Biochemist: The site on this YCII-related domain-containing protein is largely helical, with apolar side chains lying among polar and charged ones. How does an antibody Fv cover the greasy parts while compensating the polar groups for the water they lose?

The target sequence is: MNQYLITAYDFTDEHALERRMAIRPHHLDGASALKANGNFILGGAMLNDEGKMIGSTMVLQFETEEELEAWKQGEPYITQKVWETVDVKPFKVATVS

The starting Fv is: VH: EVQLQESGAELMKPGASVKISCKATGYSITDYAMEWIKQRPGHSLEWIGEIYAEVNYTYYNEKVKGKVTFTADASSNTAYMQLSSLTSEDSAVYYCARRDRGFDYWGQGTTLTVSS VL: DIELTQSPATLSVTPGDSVSLSCRASQSIFASLHWYQQKSHESPRLLIKYTSELESGIPSRFSGSGSGTDFTLSINSVETEDFGVYFCQQAFNLPFTFGGGTKLDIK

Predicted starting complex, target first:
């Protein structure tokens, strides 16, 4: 599978965090589906100095770029405007012993 | 034990409004989204939308926008769905369901009949 | 909206038969598919989450498989309590949508 590093930052409007928390159950359900299909390696929220969520980092894997694009089309944080920016880079998870 | 108890069957006239309740026991309705589903006789299930009371989040299927309003009362652990401007197309069984990855617990259904 | 097409519409079997029910999505939904059973005059009951994860309390004769656009619910050795209607539901994107159902009837 091809691995990808996703770095996403939230919108910064006054309702951004409220919107993230409202949509987060859908996002986590999506992550569970990715895990069940073998596409999910790692994910978490990026925090500011006050400990509030301001973005997300994920490491995902897909067989094809078409699958990656399909994931983007359905990702609730994208479709419901939680993430303002989404950067996707090729990635390789290191093996550490 | 998780249970969802809906209000009883309703016989309504066109143009009226109705409010269906869904009382949860065994968990707090603030911990999970409550889903609402319509099923007309002989038809499949149709998702109406959801409410996540913890953050005052609601989402409505575009097909029912303007007809349906969700509310919740944490003190009575009850979710509500109001349908307005009733027509015969609204005659159906209406379910509430809890979402925990899937819709894992369902109410018994509320039959709504709209007839002139 | 993501459409789910279930086939066949009706499947008539004798208890003890093994069956497979098909659900096809109009676009890839990865593994974001759930299966429900609805018996006559009852609420739907969740059987399988995320394509293949059996819900607690569901008999092991039920299994799910597939990914992307093509999904299958399998029942190994159908029992009399298994007759009813089976629905697939996608949870990939809002609005959530259901298939039209497959009715499993006694032959």
């Amino acid at each position: 599978m091809n691995q990808y590093l996703i770095t996403a930052y939230d919108f910064t409007d006054e309702h951004a965090l409220e919107r993230r928390m409202a949509i987060r159950p859908h996002h986590l359900d999506g992550a569970s589906a990715l895990k069940a299909n073998g596409n999910f390696i790692l994910g978490g929220a990026m925090l500011n100095d006050e400990g509030k969520m301001i973005g997300s980092t994920m490491v995902l894997q897909f067989e094809t770029e078409e699958e990656l694009e399909a994931w983007k089309q359905g990702e609730p944080y994208i479709t419901q405007k939680v993430w303002e920016t989404v950067d996707v880079k090729p990635f390789k998870v290191a093996t550490v012993s | 034990e998780v249970q969802l108890q809906e209000s009883g069957a309703e016989l309504m006239k066109p143009g009226a409004s109705v409010k269906i309740s869904c009382k949860a026991t065994g968990y707090s309705i603030t911990d999970y989204a409550m889903e609402w589903i319509k099923q007309r006789p002989g038809h499949s299930l149709e998702w109406i939308g959801e409410i996540y009371a913890e953050v005052n989040y609601t989402y409505y299927n575009e097909k029912v926008k303007g007809k349906v309003t969700f509310t919740a009362d944490a003190s009575s652990n009850t979710a509500y769905m109001q349908l307005s401007s009733l027509t015969s197309e609204d005659s159906a069984v209406y379910y509430c369901a809890r979402r925990d990855r899937g819709f894992d617990y369902w109410g018994q259904g509320t039959t709504l009949t709209v007839s002139s | 909206d993501i459409e789910l097409t279930q086939s066949p519409a009706t499947l008539s079997v004798t208890p003890g038969d093994s069956v497979s029910l098909s659900c096809r999505a109009s676009q890839s939904i990865f593994a974001s598919l759930h299966w429900y059973q609805q018996k006559s005059h009852e609420s739907p009951r969740l059987l399988i989450k995320y394509t293949s994860e059996l819900e607690s309390g569901i008999p092991s004769r039920f299994s799910g498989s597939g990914s992307g656009t093509d999904f299958t619910l399998s029942i190994n050795s159908v029992e009399t309590e298994d007759f009813g209607v089976y629905f697939c539901q996608q949870a990939f994107n809002l609005p959530f949508t259901f298939g039209g159902g497959t009715k499993l009837d006694i032959k």

Structural biologist: We can take it mutant by mutant, comparing each with the reference, the best design so far. All the structures and binding effects here come from computation, and none from measurement. Numbering runs sequentially along each chain, not by an antibody scheme.

Biochemist: What happens with heavy-chain V55R/light-chain S32D?

Structural biologist: The valine is in CDR-H2 and the serine in CDR-L1. Neither has assignable contacts, because the starting Fv cannot be placed reliably on the target. The mutant is inferior by the score. Its placement is also uncertain, so contacts cannot tell us whether either new charge is responsible.

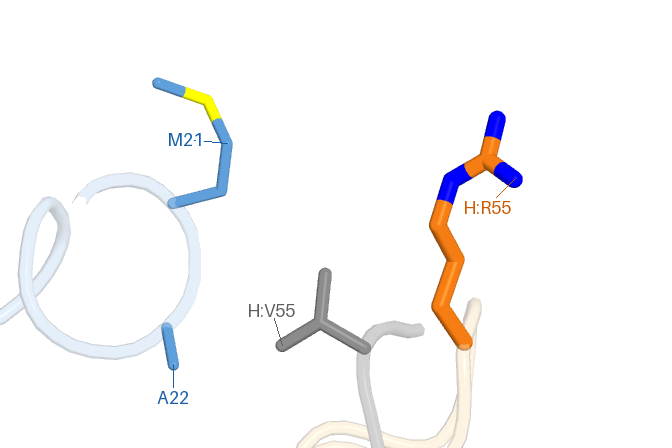
Heavy-chain V55R is shown with target Met21 and Ala22, the old side chain in gray, the new one in orange and the target residues in blue. Only one of the repeated predictions is pictured each time, with dashes for its possible hydrogen bonds; the text follows the consensus of the predictions, so the two can differ.

Biochemist: And light-chain L94I, in CDR-L3?

Structural biologist: The leucine's partners are likewise unknown, and the predicted effect is negative. Isoleucine keeps the volume but branches closer to the backbone. Without a dependable pose, I cannot say whether that matters.

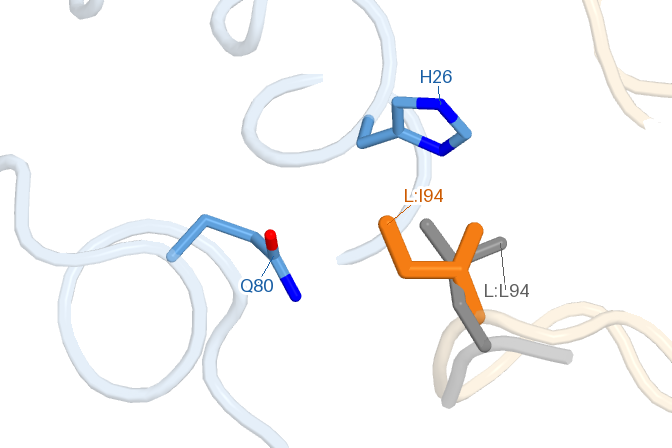
Light-chain L94I is shown with target His26 and Gln80.

Biochemist: What about an aromatic ring there, light-chain L94F?

Structural biologist: That swap of the same leucine is predicted to impair binding too, and the complex stays unresolved. Neither different branching nor more hydrophobic bulk appears to help.

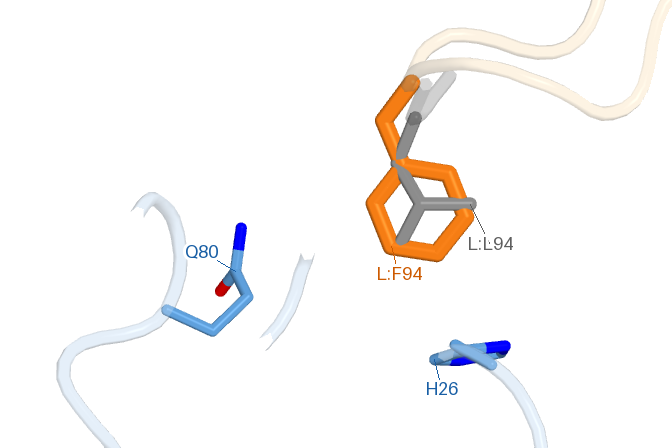
Light-chain L94F is shown with target His26 and Gln80.

Biochemist: How does light-chain F96Y fare?

Structural biologist: This CDR-L3 phenylalanine has no defined partners at this stage. The mutant is about level by the score. The added hydroxyl brings no settled pose, and the starting design remains the reference.

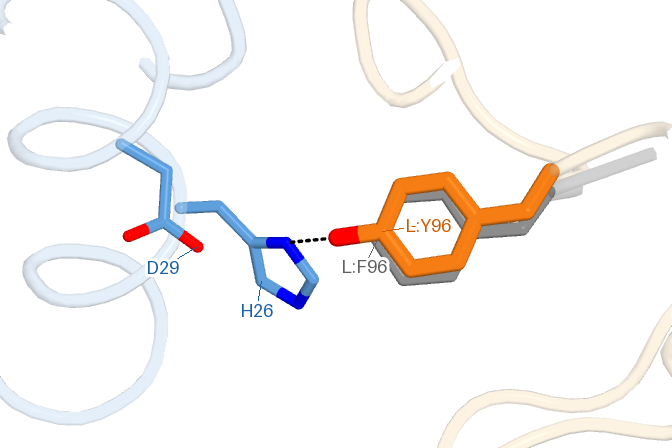
Light-chain F96Y is shown with target His26 and Asp29.

Biochemist: What does heavy-chain A33L/light-chain E53Q do?

Structural biologist: It replaces a CDR-H1 alanine and a CDR-L2 glutamate, both without known contacts. The pair is predicted to improve binding and becomes the reference. There is now a credible pose, with heavy-chain Leu33 resting against target Pro25 and His26, and light-chain Gln53 grazing target Ala36. Leucine plausibly reaches ring surfaces that alanine cannot, while glutamine removes a negative charge. Either swap could account for the gain.

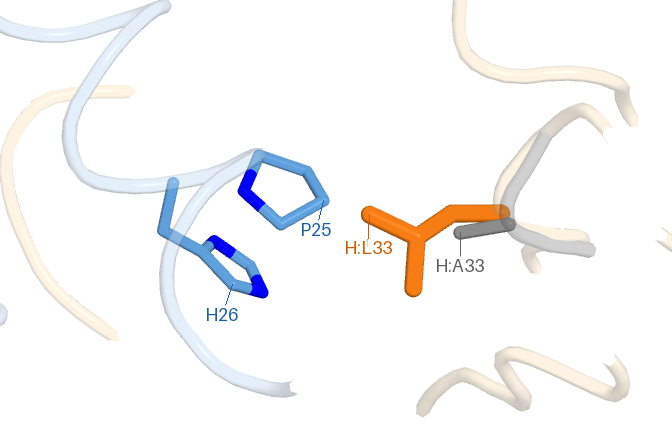
Heavy-chain A33L is shown with target Pro25 and His26.

Biochemist: From there, what about heavy-chain L33G/Y57R?

Structural biologist: Heavy-chain Leu33 covers target Pro25 and His26, and Tyr57, in CDR-H2, lies against target Ala22 and Ile23. Replacing both is expected to reduce affinity greatly, and the pose becomes uncertain. Glycine removes a side chain and arginine brings charge to an apolar patch, so both may cost hydrophobic contact.

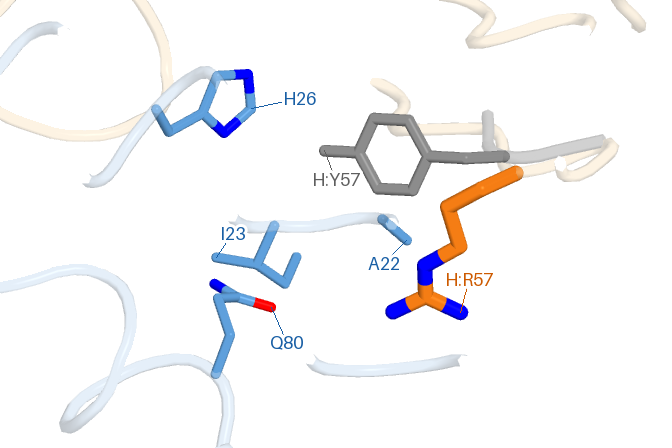
Heavy-chain Y57R is shown with target Ala22, Ile23, His26 and Gln80.

Biochemist: And heavy-chain L33F/light-chain F92N?

Structural biologist: The leucine has those same partners, while light-chain Phe92, in CDR-L3, sits over target Gly74. This mutant is far inferior by the score and has no trustworthy placement. Phenylalanine may be too bulky for the leucine's spot. Alternatively, asparagine may be a poor substitute for a flat ring over the backbone that glycine leaves exposed.

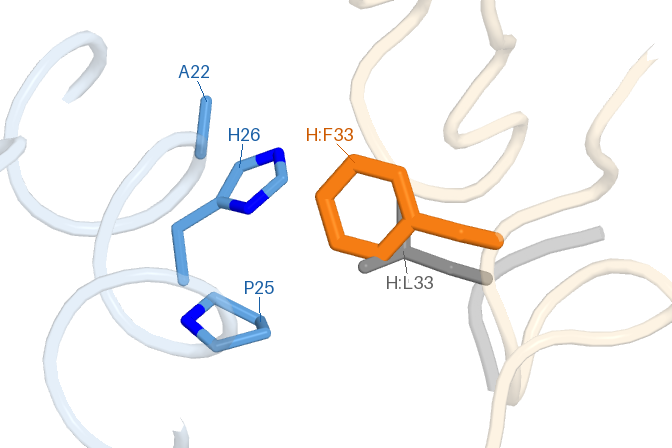
Heavy-chain L33F is shown with target Ala22, Pro25 and His26.

Biochemist: What comes of light-chain F30E/Y50F?

Structural biologist: Phe30, in CDR-L1, nestles among target Phe62, Glu67, Ala70 and Trp71. Tyr50, in CDR-L2, hydrogen-bonds to the backbone of target Asp29 and lies along Ser32, Ala33 and Ala36. The pair is predicted to be severely damaging, and no reliable pose survives. Glutamate would put a negative charge in a largely hydrophobic patch beside another glutamate, and phenylalanine lacks tyrosine's hydrogen-bonding hydroxyl. Both are plausible causes.

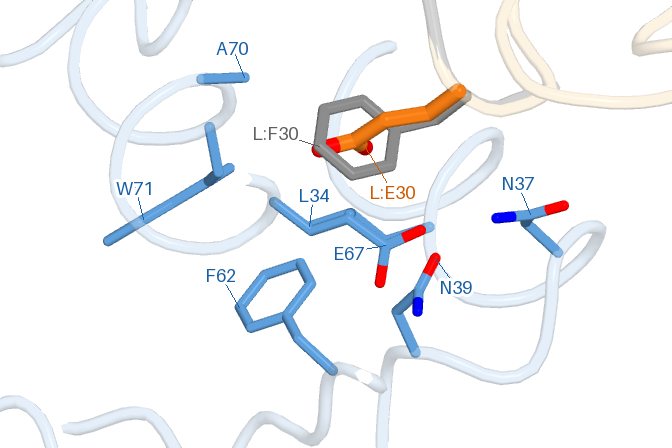
Light-chain F30E, laid onto the earlier design's pose, is shown with target residues including Phe62, Glu67, Ala70 and Trp71.

Biochemist: How about light-chain T51A/A91S?

Structural biologist: Neither Thr51 in CDR-L2 nor Ala91 in CDR-L3 touches the target consistently. The predicted effect is positive, and both swaps join the reference. The new residues make no persistent contact either, so the contacts leave this gain unexplained.

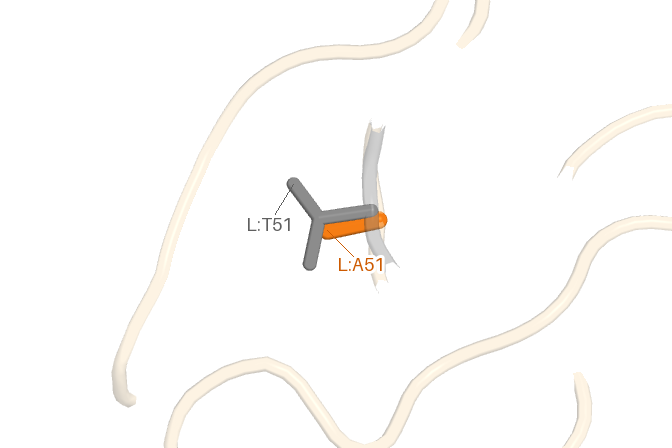
Light-chain T51A is shown, with no target residue close enough to draw.

Biochemist: What is the prediction for heavy-chain Y59E/light-chain S32D?

Structural biologist: Heavy-chain Tyr59, in CDR-H2, only brushes target Gln80, and light-chain Ser32 just reaches target Ala33. The mutant is predicted to impair binding sharply and can no longer be placed with confidence. The new aspartate might be repelled by target Asp29. That would fit both mutants containing S32D, although the swap never appears alone.

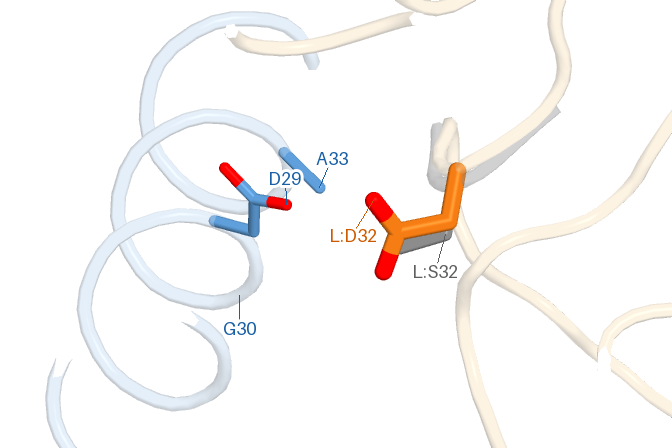
Light-chain S32D is shown with target Asp29, Gly30 and Ala33.

Biochemist: And heavy-chain Y52I/Y59N, both in CDR-H2?

Structural biologist: Tyr52 spans target Ala22 and Pro25, and Tyr59 has its glancing contact with target Gln80. These swaps are expected to reduce affinity. Heavy-chain Ile52 keeps target Ala22 but loses Pro25, while heavy-chain Asn59 skims target His26. Heavy-chain Arg99 also stops leaning on that histidine. Isoleucine probably covers less of the helix than a broad ring does, but the asparagine may contribute to the loss.

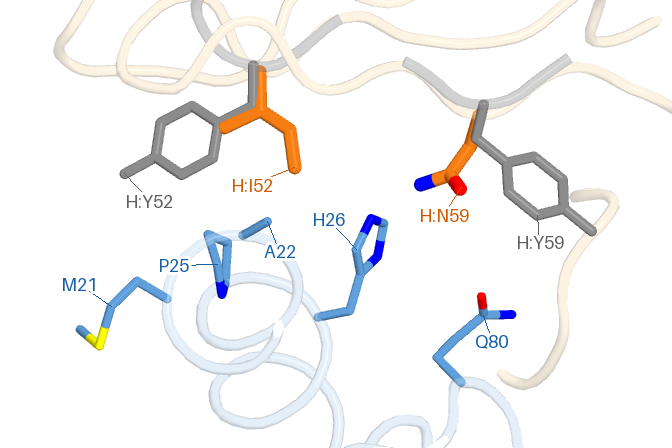
Heavy-chain Y52I/Y59N is shown with target Met21, Ala22, Pro25, His26 and Gln80.

Biochemist: What about heavy-chain L33F/light-chain A31V?

Structural biologist: In the current reference, the leucine contacts target Pro25, and the alanine, in CDR-L1, meets target Asn37. The predicted effect is strongly negative, with no clear pose left. Both swaps enlarge a residue already touching the target, so crowding is a reasonable guess. Both mutants carrying L33F fare badly, though each has a second swap that could be the cause.

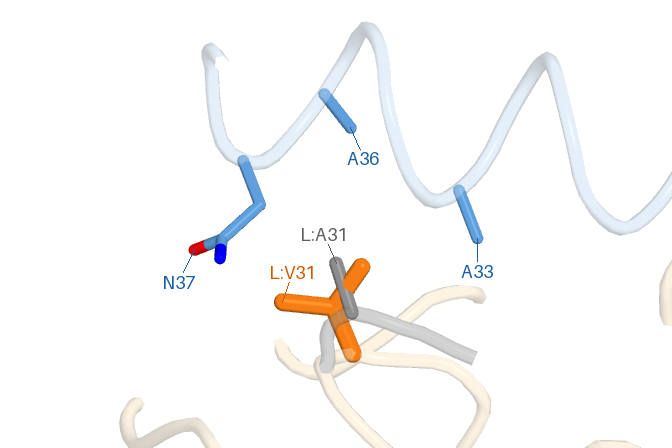
Light-chain A31V is shown with target Ala33, Ala36 and Asn37.

Biochemist: What happens with heavy-chain R99F, in CDR-H3?

Structural biologist: Arg99 forms a salt bridge with target Asp29, hydrogen-bonds to target His26 and presses against both. The mutant is far superior by the score and becomes the reference. Heavy-chain Phe99 lies against Asp29, without the arginine's polar bonds. Meanwhile, light-chain Ser91 gains a hydrogen bond to that aspartate, light-chain Tyr50 closes against it, and heavy-chain Leu33 regains target His26.

A salt bridge has to repay the cost of stripping water from both charges, so it is not always a net benefit. My inference is that the ring lets the surrounding loops fit better, while serine offers the carboxylate a neutral partner.

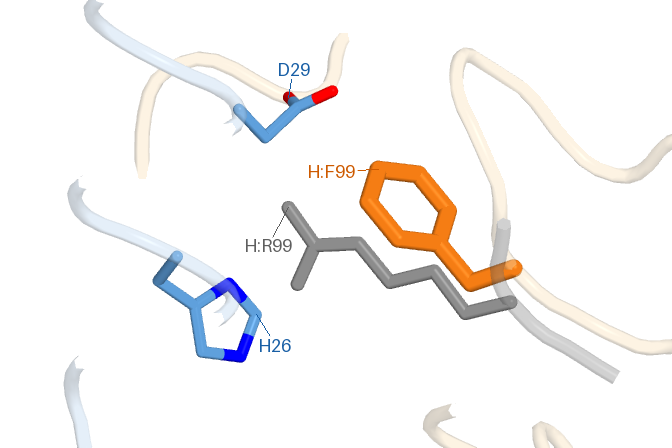
Heavy-chain R99F is shown with target His26 and Asp29.

Biochemist: How does heavy-chain N56G/light-chain P95Q compare?

Structural biologist: The asparagine in CDR-H2 and the proline in CDR-L3 have no lasting contact with the target. Swapping them is expected to enhance affinity, and both changes are carried forward. Neither replacement engages the target steadily, but light-chain Leu94 now reaches target Pro76 and Gln80. Adding glycine and removing proline both free the backbone, which may let the loops settle differently. Their contributions cannot be separated.

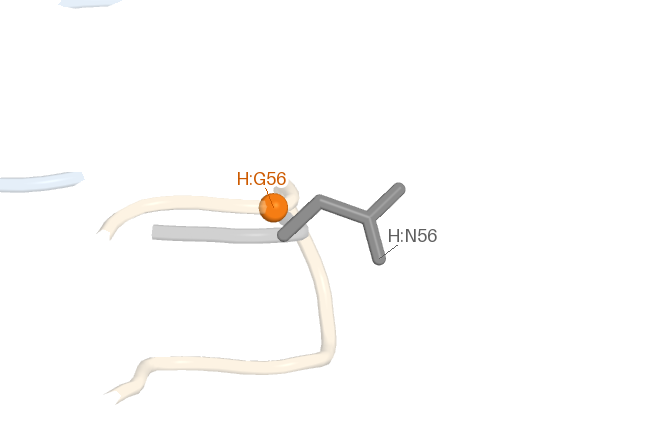
Heavy-chain N56G is shown, with no target residue near enough to draw.

Biochemist: And light-chain A31H/S91G?

Structural biologist: Ala31 sits against target Asn37, and Ser91 donates its hydrogen bond to target Asp29. The combination is predicted to be highly damaging. Light-chain His31 keeps the Asn37 contact and adds a hydrogen bond to it, but Gly91 loses the bond to Asp29. Light-chain Phe30 also picks up target Asn39 while losing Ala70 and Trp71. The histidine may displace its aromatic neighbour, and the aspartate may be left short of a donor. The new hydrogen bond does not appear to make up the difference.

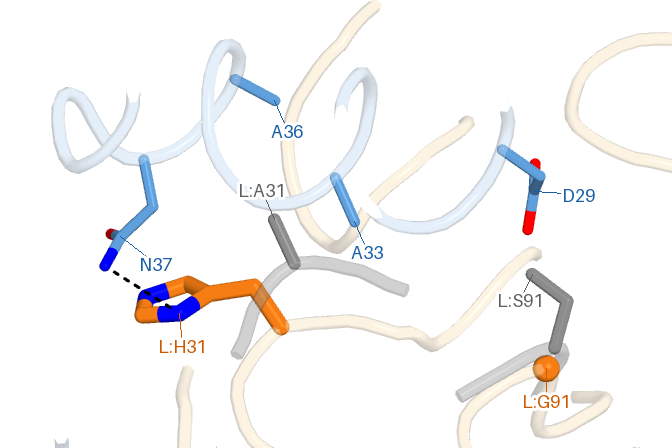
Light-chain A31H/S91G is shown with target Asp29, Ala33, Ala36 and Asn37.

Biochemist: Which design comes out best overall?

Structural biologist: The one carrying heavy-chain A33L/N56G/R99F and light-chain T51A/E53Q/A91S/P95Q. It is far superior to the start by the score, and its interface is predicted with confidence.

Its sequence is: VH: EVQLQESGAELMKPGASVKISCKATGYSITDYLMEWIKQRPGHSLEWIGEIYAEVGYTYYNEKVKGKVTFTADASSNTAYMQLSSLTSEDSAVYYCARFDRGFDYWGQGTTLTVSS VL: DIELTQSPATLSVTPGDSVSLSCRASQSIFASLHWYQQKSHESPRLLIKYASQLESGIPSRFSGSGSGTDFTLSINSVETEDFGVYFCQQSFNLQFTFGGGTKLDIK

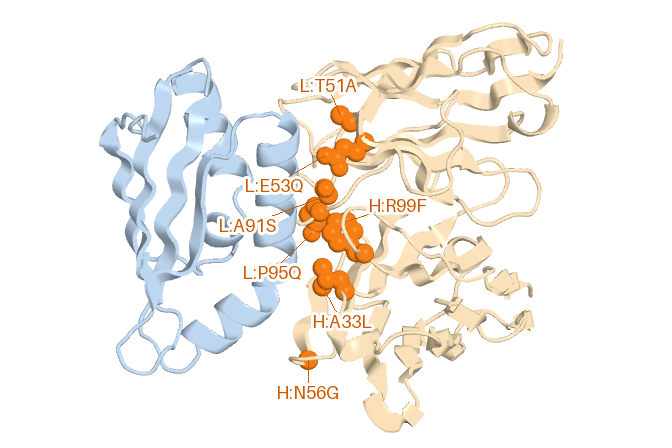
The whole final complex is shown with the target in pale blue, the binder in pale orange and the side chains that differ from the start as orange spheres.

Biochemist: So what does this target want from a binder?

Structural biologist: The predictions favor hydrophobic cover around target His26 and Asp29, with partners for their polar groups. The clearest evidence is for phenylalanine over arginine at heavy-chain 99, with light-chain Tyr50 and Ser91 hydrogen-bonding to the aspartate. The histidine is modelled bonding to heavy-chain Glu50, surrounded by heavy-chain Leu33 and light-chain Leu94 and Phe96. Leucine is the best of the residues tried at both heavy-chain 33 and light-chain 94.

Farther out, the favored design relies on aromatic rings. Heavy-chain Tyr52 and Tyr57, helped by Val55, cover the patch formed by target Ala22, Ile23 and Pro25. Light-chain Phe30 meets target Phe62 and Trp71, and light-chain Phe92 lies over target Gly74. Small residues seem to suit light-chain 31 and 32, and loop positions that do not touch the target can matter too.

Although the evidence comes from paired swaps, the predictions argue against charges on the apolar patches, acids at light-chain 32 or heavy-chain 59, glycine or phenylalanine at heavy-chain 33, extra bulk at light-chain 31, and removing the hydroxyls that serve target Asp29.